Nanobody designs against the acetylase RimI

The target was ribosomal protein S18 acetylase RimI from Lachnospiraceae, possibly one domain of it: MDINVFSKEYVVKKLQKDDIPEIYNLCSKNKLYYDYRPPYVTEQSIESDMKAVPLGKTISDKFYVGYFNGDKLVAILDLICRYPNPQAAYIGFFMVDADSQKQGIGSDIISQLSTVLVDNGFNTIQLAWVYGNPQAEAFWTKNGFVKFGDVCELKNYSVIRAKKEI

The starting nanobody was: QVQLVESGGGLVQAGGSLRLSCAASGFTVSDYAMRWYRQAPGKEREWVAAIYTRGGRTYYADSVKGRFTISRDNAKNTVYLQMNSLKPEDTAVYYCNVDVLHPGRYFAEYWGQGTQVTVSA

The two are predicted to dock like this:
């Protein structure tokens, strides 16, 4: 997939190690996210996230990208292709800059991503959000994601899985 | 590689008992909620029991409460379903299930292949 077609409004770039301070600045402003999903972000955790892939995937299946308005990073997307199955794409992380908040920035990005994924033969997008986080539930439900399966308890929080048929 | 392998199914008379095992590999069973489901011929898969991470709390479907017990053995990385006072209505394929968090926040659901339990009148 060509990341240049991910957005008509924003320049989309693969995020690199040198981008970590800017990524950290975006993430650290979203305290509510980390209150629901500890631990709090660090530059080390960002570097680890940039390299992480699920079992059976490689870095070639991963898109860890930033959405830029001019020189300003406005959103981060972590996408794994063909996971957990060959027709699905998985959103591991998606965050919109709190200071750049306009109604619909996140929804526009997800809508255009869905179109790109359909054009590349995908039929679903999957993710999980922290159970009990009302902002996450509202955003993903608004964007056509439907909860499935049971709440999944972890040590410090629980998650609920969701999918969007595209 | 995450894998779940069920065993211990078989033919048993009503009122009898069976113990099912779910041997897990690729993750640690104490780190995740583990679940049993069952599916009778021509019916939808239904939840039976769960064992949760915090405090080892257990939950059961009303149809099996008091008769079935879910437990785990962390040393063997195995989850059990002890089924007592079995009824013909308990006849089904029994499945073990888990949702695993992989590095990078990638969640995936896994199922075993199932083990047949048949309860004769």
């Amino acid at each position: 997939m060509d990341i240049n077609v991910f957005s008509k409004e924003y320049v989309v770039k693969k995020l690199q190690k040198d981008d970590i301070p800017e990524i950290y600045n975006l993430c650290s402003k979203n305290k509510l996210y980390y209150d629901y999903r500890p631990p709090y972000v660090t530059e080390q955790s960002i570097e680890s996230d940039m390299k992480a892939v699920p079992l059976g995937k490689t870095i070639s299946d991963k898109f860890y990208v930033g959405y830029f308005n001019g020189d300003k990073l406005v959103a981060i997307l972590d996408l794994i292709c063909r996971y957990p199955n060959p027709q699905a794409a998985y959103i591991g992380f998606f965050m919109v800059d709190a200071d750049s908040q306009k109604q619909g920035i996140g929804s526009d990005i997800i809508s255009q991503l869905s179109t790109v994924l359909v054009d590349n033969g995908f039929n679903t997008i999957q993710l999980a959000w922290v159970y009990g986080n009302p902002q996450a539930e509202a955003f993903w439900t608004k964007n056509g994601f439907v909860k499935f399966g049971d709440v999944c308890e972890l040590k410090n929080y629980s998650v609920i899985r969701a999918k969007k048929e595209i | 590689q995450v894998q779940l392998v069920e065993s211990g199914g078989g033919l048993v008379q009503a009122g009898g008992s069976l113990r099912l095992s779910c041997a897990a590999s690729g993750f640690t069973v104490s780190d995740y909620a583990m679940r049993w489901y069952r599916q009778a011929p021509g019916k939808e898969r239904e939840w039976v029991a769960a064992i949760y991470t915090r405090g080892g709390r257990t939950y059961y479907a009303d149809s099996v409460k008091g008769r079935f017990t879910i437990s785990r053995d962390n040393a063997k990385n195995t989850v059990y379903l002890q089924m007592n006072s079995l009824k013909p209505e308990d006849t089904a394929v029994y499945y073990c299930n888990v949702d695993v968090l992989h590095p990078g926040r990638y969640f995936a659901e896994y199922w075993g292949q199932g083990t047949q339990v048949t309860v004769s009148a």

The site had two parts. The nanobody's CDR3 reached into a pocket lined by target P54, D78, I80, Y83 and Y90, while CDR1 and CDR2 met the target loop from D150 to K155. All structures and binding effects here were computed, and none was tested experimentally. Numbering is sequential along each chain, not an antibody scheme. Mutations are the nanobody's, the residues they contact are the target's, and the baseline is the best design so far.

Design 1 was T53G/H102R/P103G/E109D. T53 had hydrogen-bonded to E153, H102 lay against P54 and L55, P103 grazed the pocket rim, and E109 paired with R161. Predicted binding was about unchanged. The model could not place this variant reliably, leaving its contacts unknown.

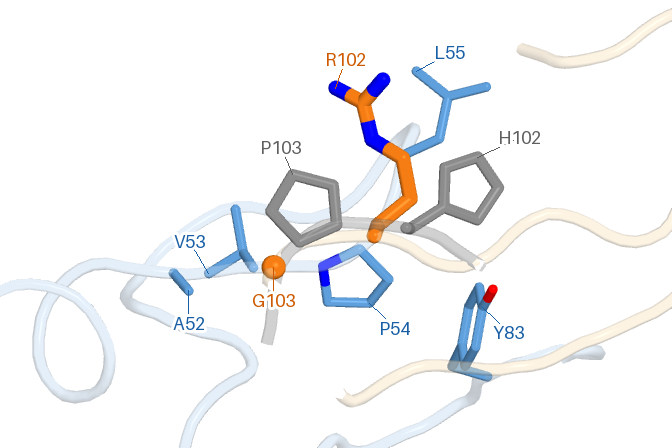
H102R and P103G near target A52, V53, P54, L55 and Y83, with old side chains gray, new ones orange and target residues blue. Throughout, dashed lines are the polar contacts of just the one model drawn; some don't hold up in repeat predictions, and the text doesn't count them.

Design 2, A108S/E109G, changed an alanine that brushed Y83 and P84 and the glutamate paired with R161. It was about as likely to bind, by the model. S108 hydrogen-bonded to Y83, perhaps offsetting the lost salt bridge.

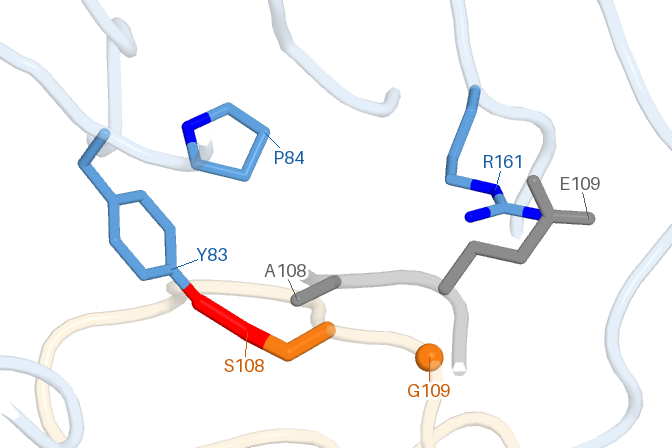
A108S and E109G with target Y83, P84 and R161.

Design 3 was R57K/A108S, altering the same alanine and an arginine salt-bridged to E153. It was a poorer predicted binder, with an uncertain pose. Since design 2 had tolerated A108S, R57K was the likelier cause.

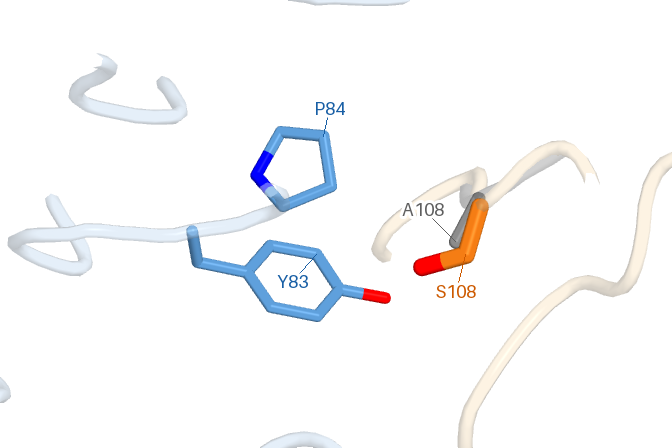
A108S, overlaid on the earlier design's pose, beside target Y83 and P84.

Design 4 combined D31S/Y52D/R54N/R105N. D31, Y52 and R54 had met the loop around E153, and R105 formed a salt bridge with D49. The result was a predicted loss, without a dependable pose. Removing two arginines that faced acidic residues may have contributed.

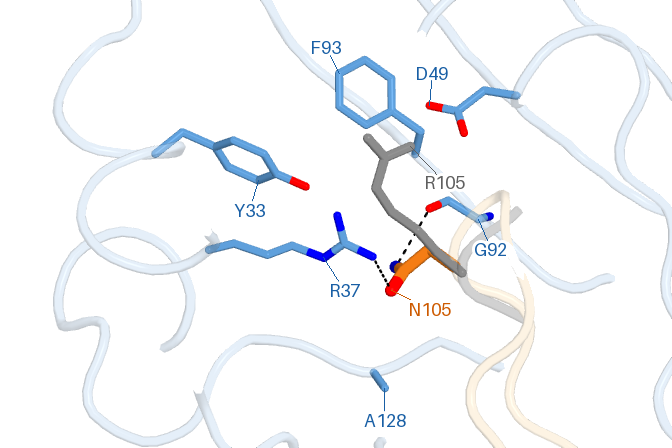
R105N among target Y33, R37, D49, G92, F93 and A128.

Design 5 was T53P/F107L. T53 had hydrogen-bonded to E153, and F107 rested on A128, L154 and V159. This was a far better predicted binder and became the baseline. P53 packed against E153 and L154, while L107 lay on V159 and R161 and added a backbone hydrogen bond to Y83. Nanobody D31 also gained a backbone bond to K155. Proline may have stiffened CDR2 and the smaller leucine may have let CDR3 settle, but neither was tested alone.

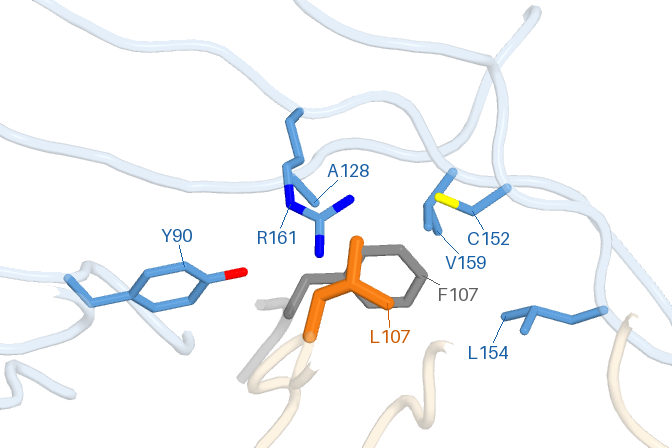
F107L with target Y90, A128, C152, L154, V159 and R161.

Design 6 made Y52M/R54K/R57H/A108D. Y52 had packed against E153, both arginines were salt-bridged to it, and A108 skimmed Y83. A large predicted loss followed. M52 kept its packing and D108 bonded to Y83, but neither K54 nor H57 held E153. Losing both salt bridges at once was a plausible cause.

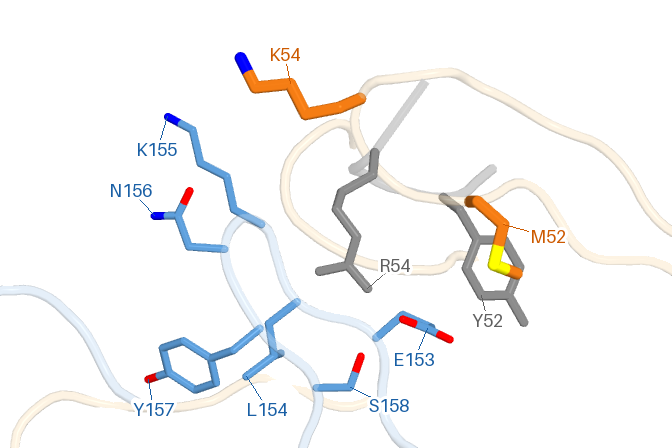
R54K and Y52M along the target stretch from E153 to S158.

Design 7 was A33N/G104N/R105D/Y106W. A33 and G104 had made only glancing contacts, R105 paired with D49, and Y106 filled the pocket, hydrogen-bonding to K62 and D78. By the model, it was far less likely to bind. D105 paired with R37 instead and N104 bonded to D78, but W106 lost both hydrogen bonds and the packing on D78, I80 and G92. Tryptophan may have been too bulky to seat fully.

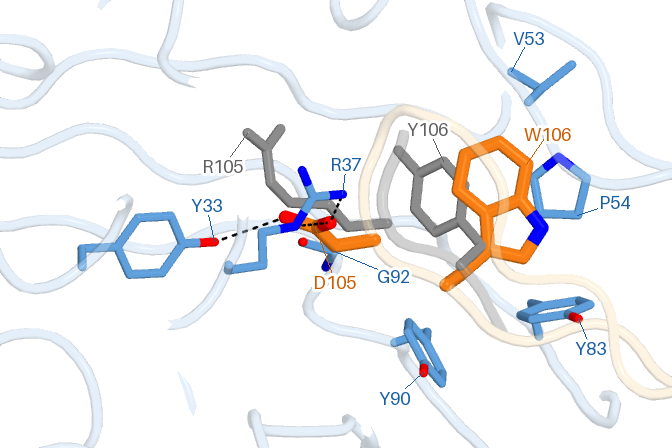
Y106W and R105D with target Y33, R37, V53, P54, Y83, Y90 and G92.

In design 8, L101F/R105Q/L107F/Y110F, the old residues had touched L154 and Y157 (L101), D49 (R105), V159 and R161 (L107), and L55 (Y110). It was a much poorer predicted binder. No reliable pose emerged to show whether added bulk or lost charge was responsible.

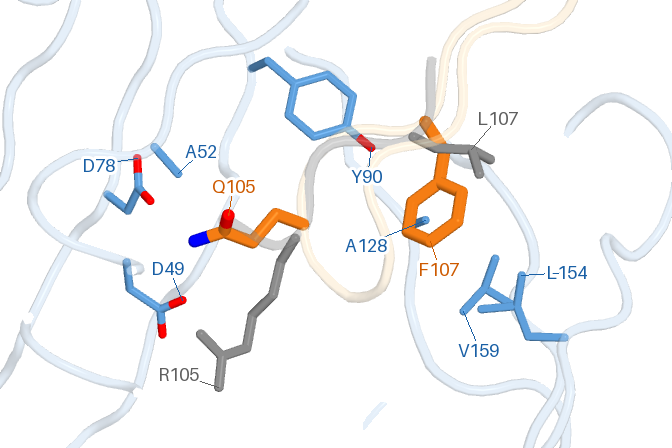
R105Q and L107F with target D49, A52, D78, Y90, A128, L154 and V159.

Design 9, D31W/L107F, replaced the aspartate against K155 and the leucine whose backbone bonded to Y83 and Y90. The predicted loss was large. W31 kept the K155 contacts, but F107 lost the Y90 bond, and neighboring Y106 lost its bonds to K62 and D78. The larger ring may have shifted CDR3, though D31W could have contributed.

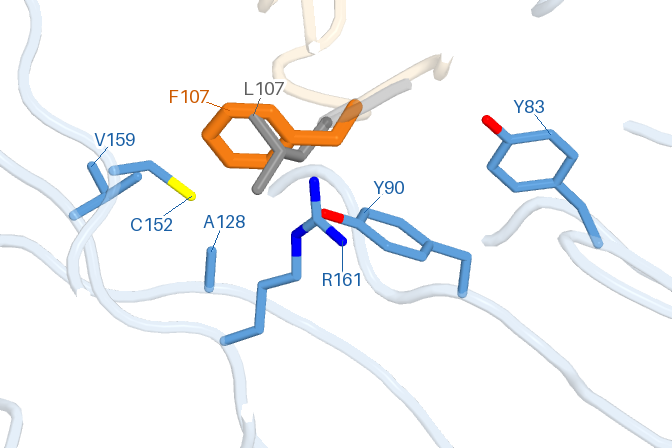
L107F with target Y83, Y90, A128, C152, V159 and R161.

Design 10 was Y52N/D99L. Y52 had lain against E153, and D99 touched C152 and paired with R161. This variant was less likely to bind, by the model. N52 and L99 kept the packing, and nanobody E109 took over the salt bridge. However, nanobody D31 lost its hold on K155, suggesting a looser fit along the loop.

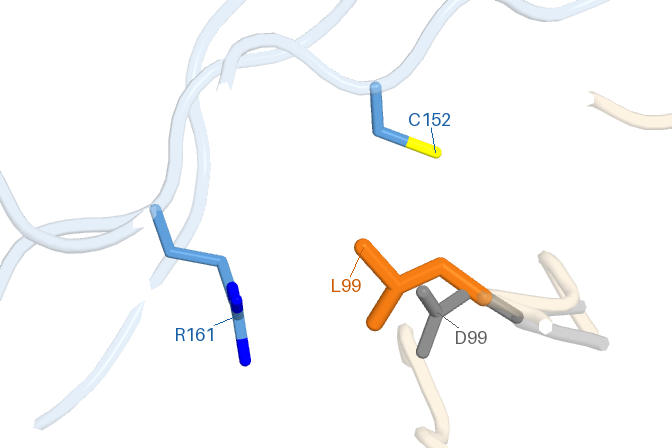
D99L beside target C152 and R161.

Design 11, D99N/L107I, changed that same aspartate and the leucine resting on V159 and R161. It came out a far poorer predicted binder. N99 made no salt bridge, I107 lost the backbone bond to Y83, and nanobody R54 lost some contact with E153. Isoleucine's branch near the backbone may have fitted badly.

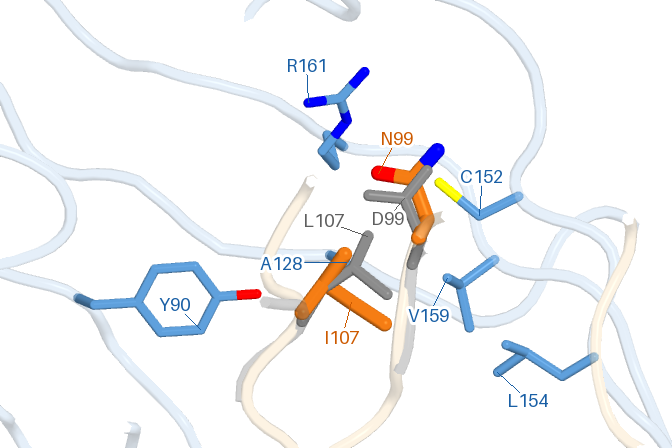
L107I and D99N with target Y90, A128, C152, L154, V159 and R161.

Design 12 was A33L/R54K/R57H/R105K. A33 had grazed E153, R54 and R57 paired with it, and R105 paired with D49. It brought a large predicted loss. L33 gained a backbone bond to E153, and K105 kept D49 but lost Y33 and F93. As in design 6, K54 and H57 released E153, a possible shared cause.

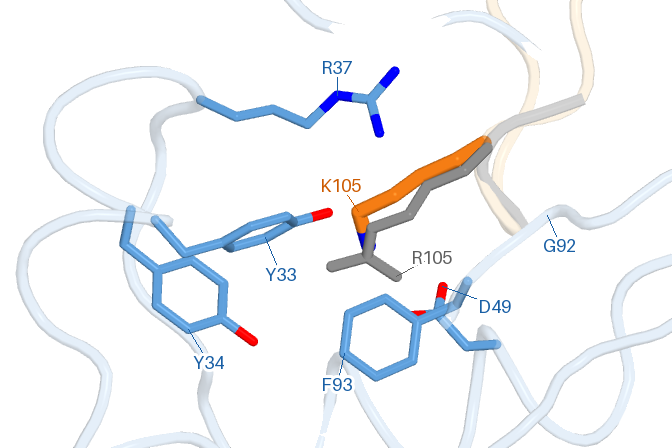
R105K among target Y33, Y34, R37, D49, G92 and F93.

Design 13, R57H/Y106D, replaced a salt-bridge partner of E153 and the pocket tyrosine. The model made it much less likely to bind and gave no trustworthy pose. Aspartate would be expected to leave the pocket unfilled and repel target D78.

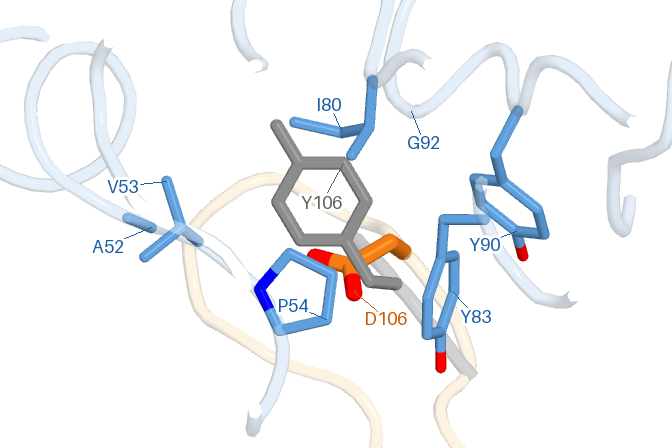
Y106D with target A52, V53, P54, I80, Y83, Y90 and G92.

Design 14 was A33G/Y52S/G56N/D99N. A33 and Y52 had touched E153, G56 had no stable contact, and D99 paired with R161. It was a better predicted binder and became the baseline. G33 formed a backbone bond to E153, S52 only brushed it, and N56 stayed clear of the target. N99 kept C152 while nanobody E109 picked up R161. Nanobody R35 and Y37 gained bonds to V151 and D150, and R54 let go of E153. Smaller residues at 33 and 52 may have let the loop settle, although several of these contacts had also appeared in poorer designs.

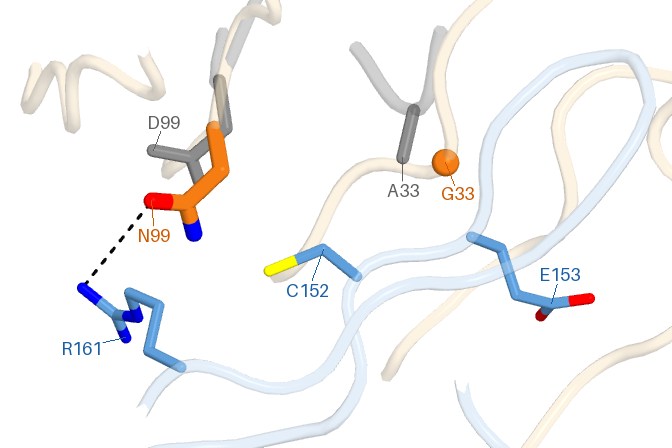
D99N and A33G with target C152, E153 and R161.

Design 15, N56G/L107I, altered an asparagine with no lasting contact and the leucine on V159 and R161. The outcome was a predicted loss. I107 kept leucine's contacts, so these offered little explanation, though nanobody R54 now sat near the like-charged K155. Together with design 11, this cast doubt on isoleucine.

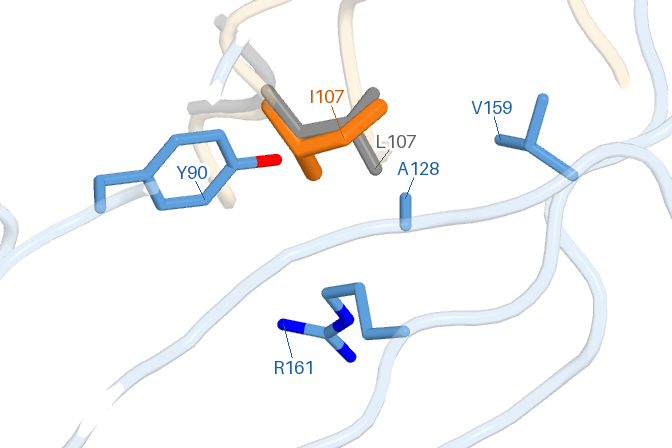
L107I with target Y90, A128, V159 and R161.

Design 16 was P103A/A108G, at residues that had lightly touched A52 and Y83, respectively. It gave a predicted gain and became the baseline. A103 still only grazed A52, but G108 made a backbone bond to Y83. Nanobody G104 bonded to target R37, while R105 moved away from that like charge and packed against D49. A more flexible CDR3 may have allowed this adjustment.

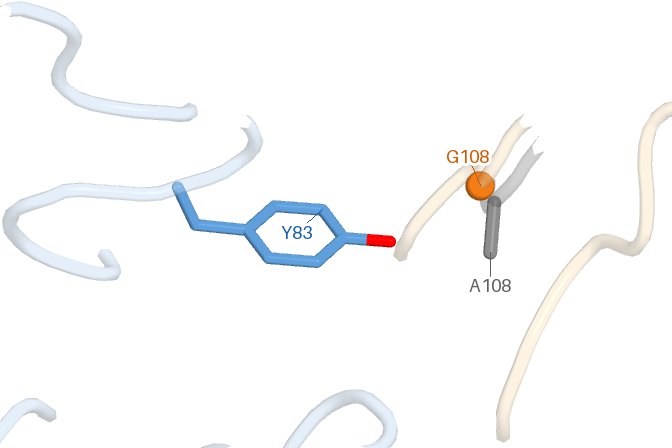
A108G beside target Y83.

Design 17, L101E/G108F, changed the leucine against L154 and Y157 and the glycine bonded to Y83. Predicted binding stayed about level. E101 kept the packing, bonded to Y157 and paired with R37, while F108 exchanged the backbone bond for packing on Y83 and P84. Both positions seemed to have room for alternatives.

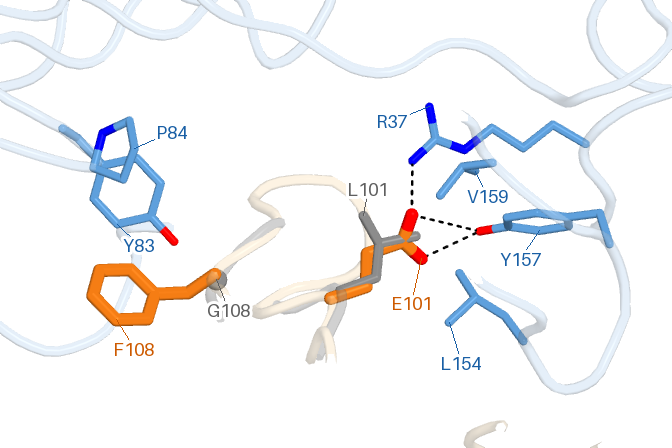
L101E and G108F with target R37, Y83, P84, L154, Y157 and V159.

Design 18 was Y106F/G108K. Y106 had filled the pocket and bonded to A52, K62 and D78, and G108 bonded to Y83. It was about as good a predicted binder as the baseline. F106 lost those hydrogen bonds but kept nearly all the packing, and K108 lay against Y83 and P84. The ring's fit apparently mattered more than its hydroxyl.

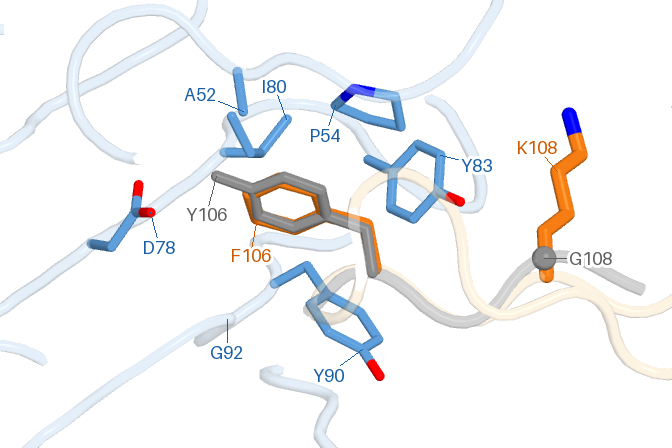
Y106F and G108K with target A52, P54, D78, I80, Y83, Y90 and G92.

The best overall was design 16, a far better predicted binder than the start, with a confidently modeled interface. It carried A33G/Y52S/T53P/G56N/D99N/P103A/F107L/A108G: QVQLVESGGGLVQAGGSLRLSCAASGFTVSDYGMRWYRQAPGKEREWVAAISPRGNRTYYADSVKGRFTISRDNAKNTVYLQMNSLKPEDTAVYYCNVNVLHAGRYLGEYWGQGTQVTVSA

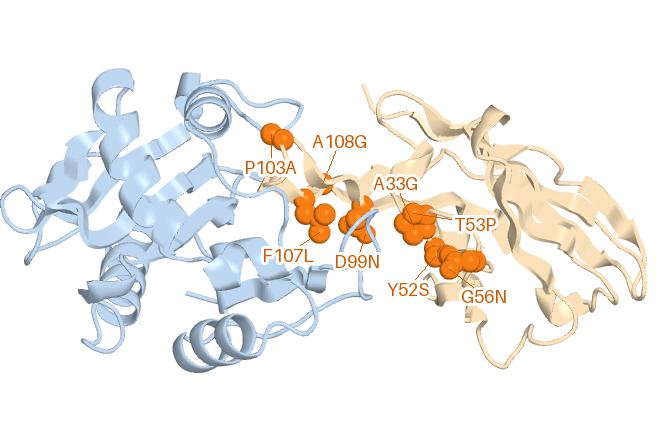
The final complex, with the target pale blue, the nanobody pale orange and side chains that differ from the start as orange spheres.

The predictions favor tyrosine or phenylalanine at nanobody position 106, filling the pocket of target P54, I80, Y83 and Y90. They favor leucine at 107, against V159 and R161, with its backbone bonded to Y83 and Y90, and arginine at 105, facing acidic D49 and D78. Along the target loop, they favor proline at 53, small residues at 33 and 52, and arginine at 57 to pair with E153, with backbone bonds from nanobody 31 and 33 to K155 and E153. Target R161 can be met by nanobody E109 instead of D99, and positions 101 and 108 appear tolerant.

The predictions argue against tryptophan or aspartate at 106, phenylalanine or isoleucine at 107, and replacing R57 or R105. Every design changed several residues, so each of these preferences remains an inference.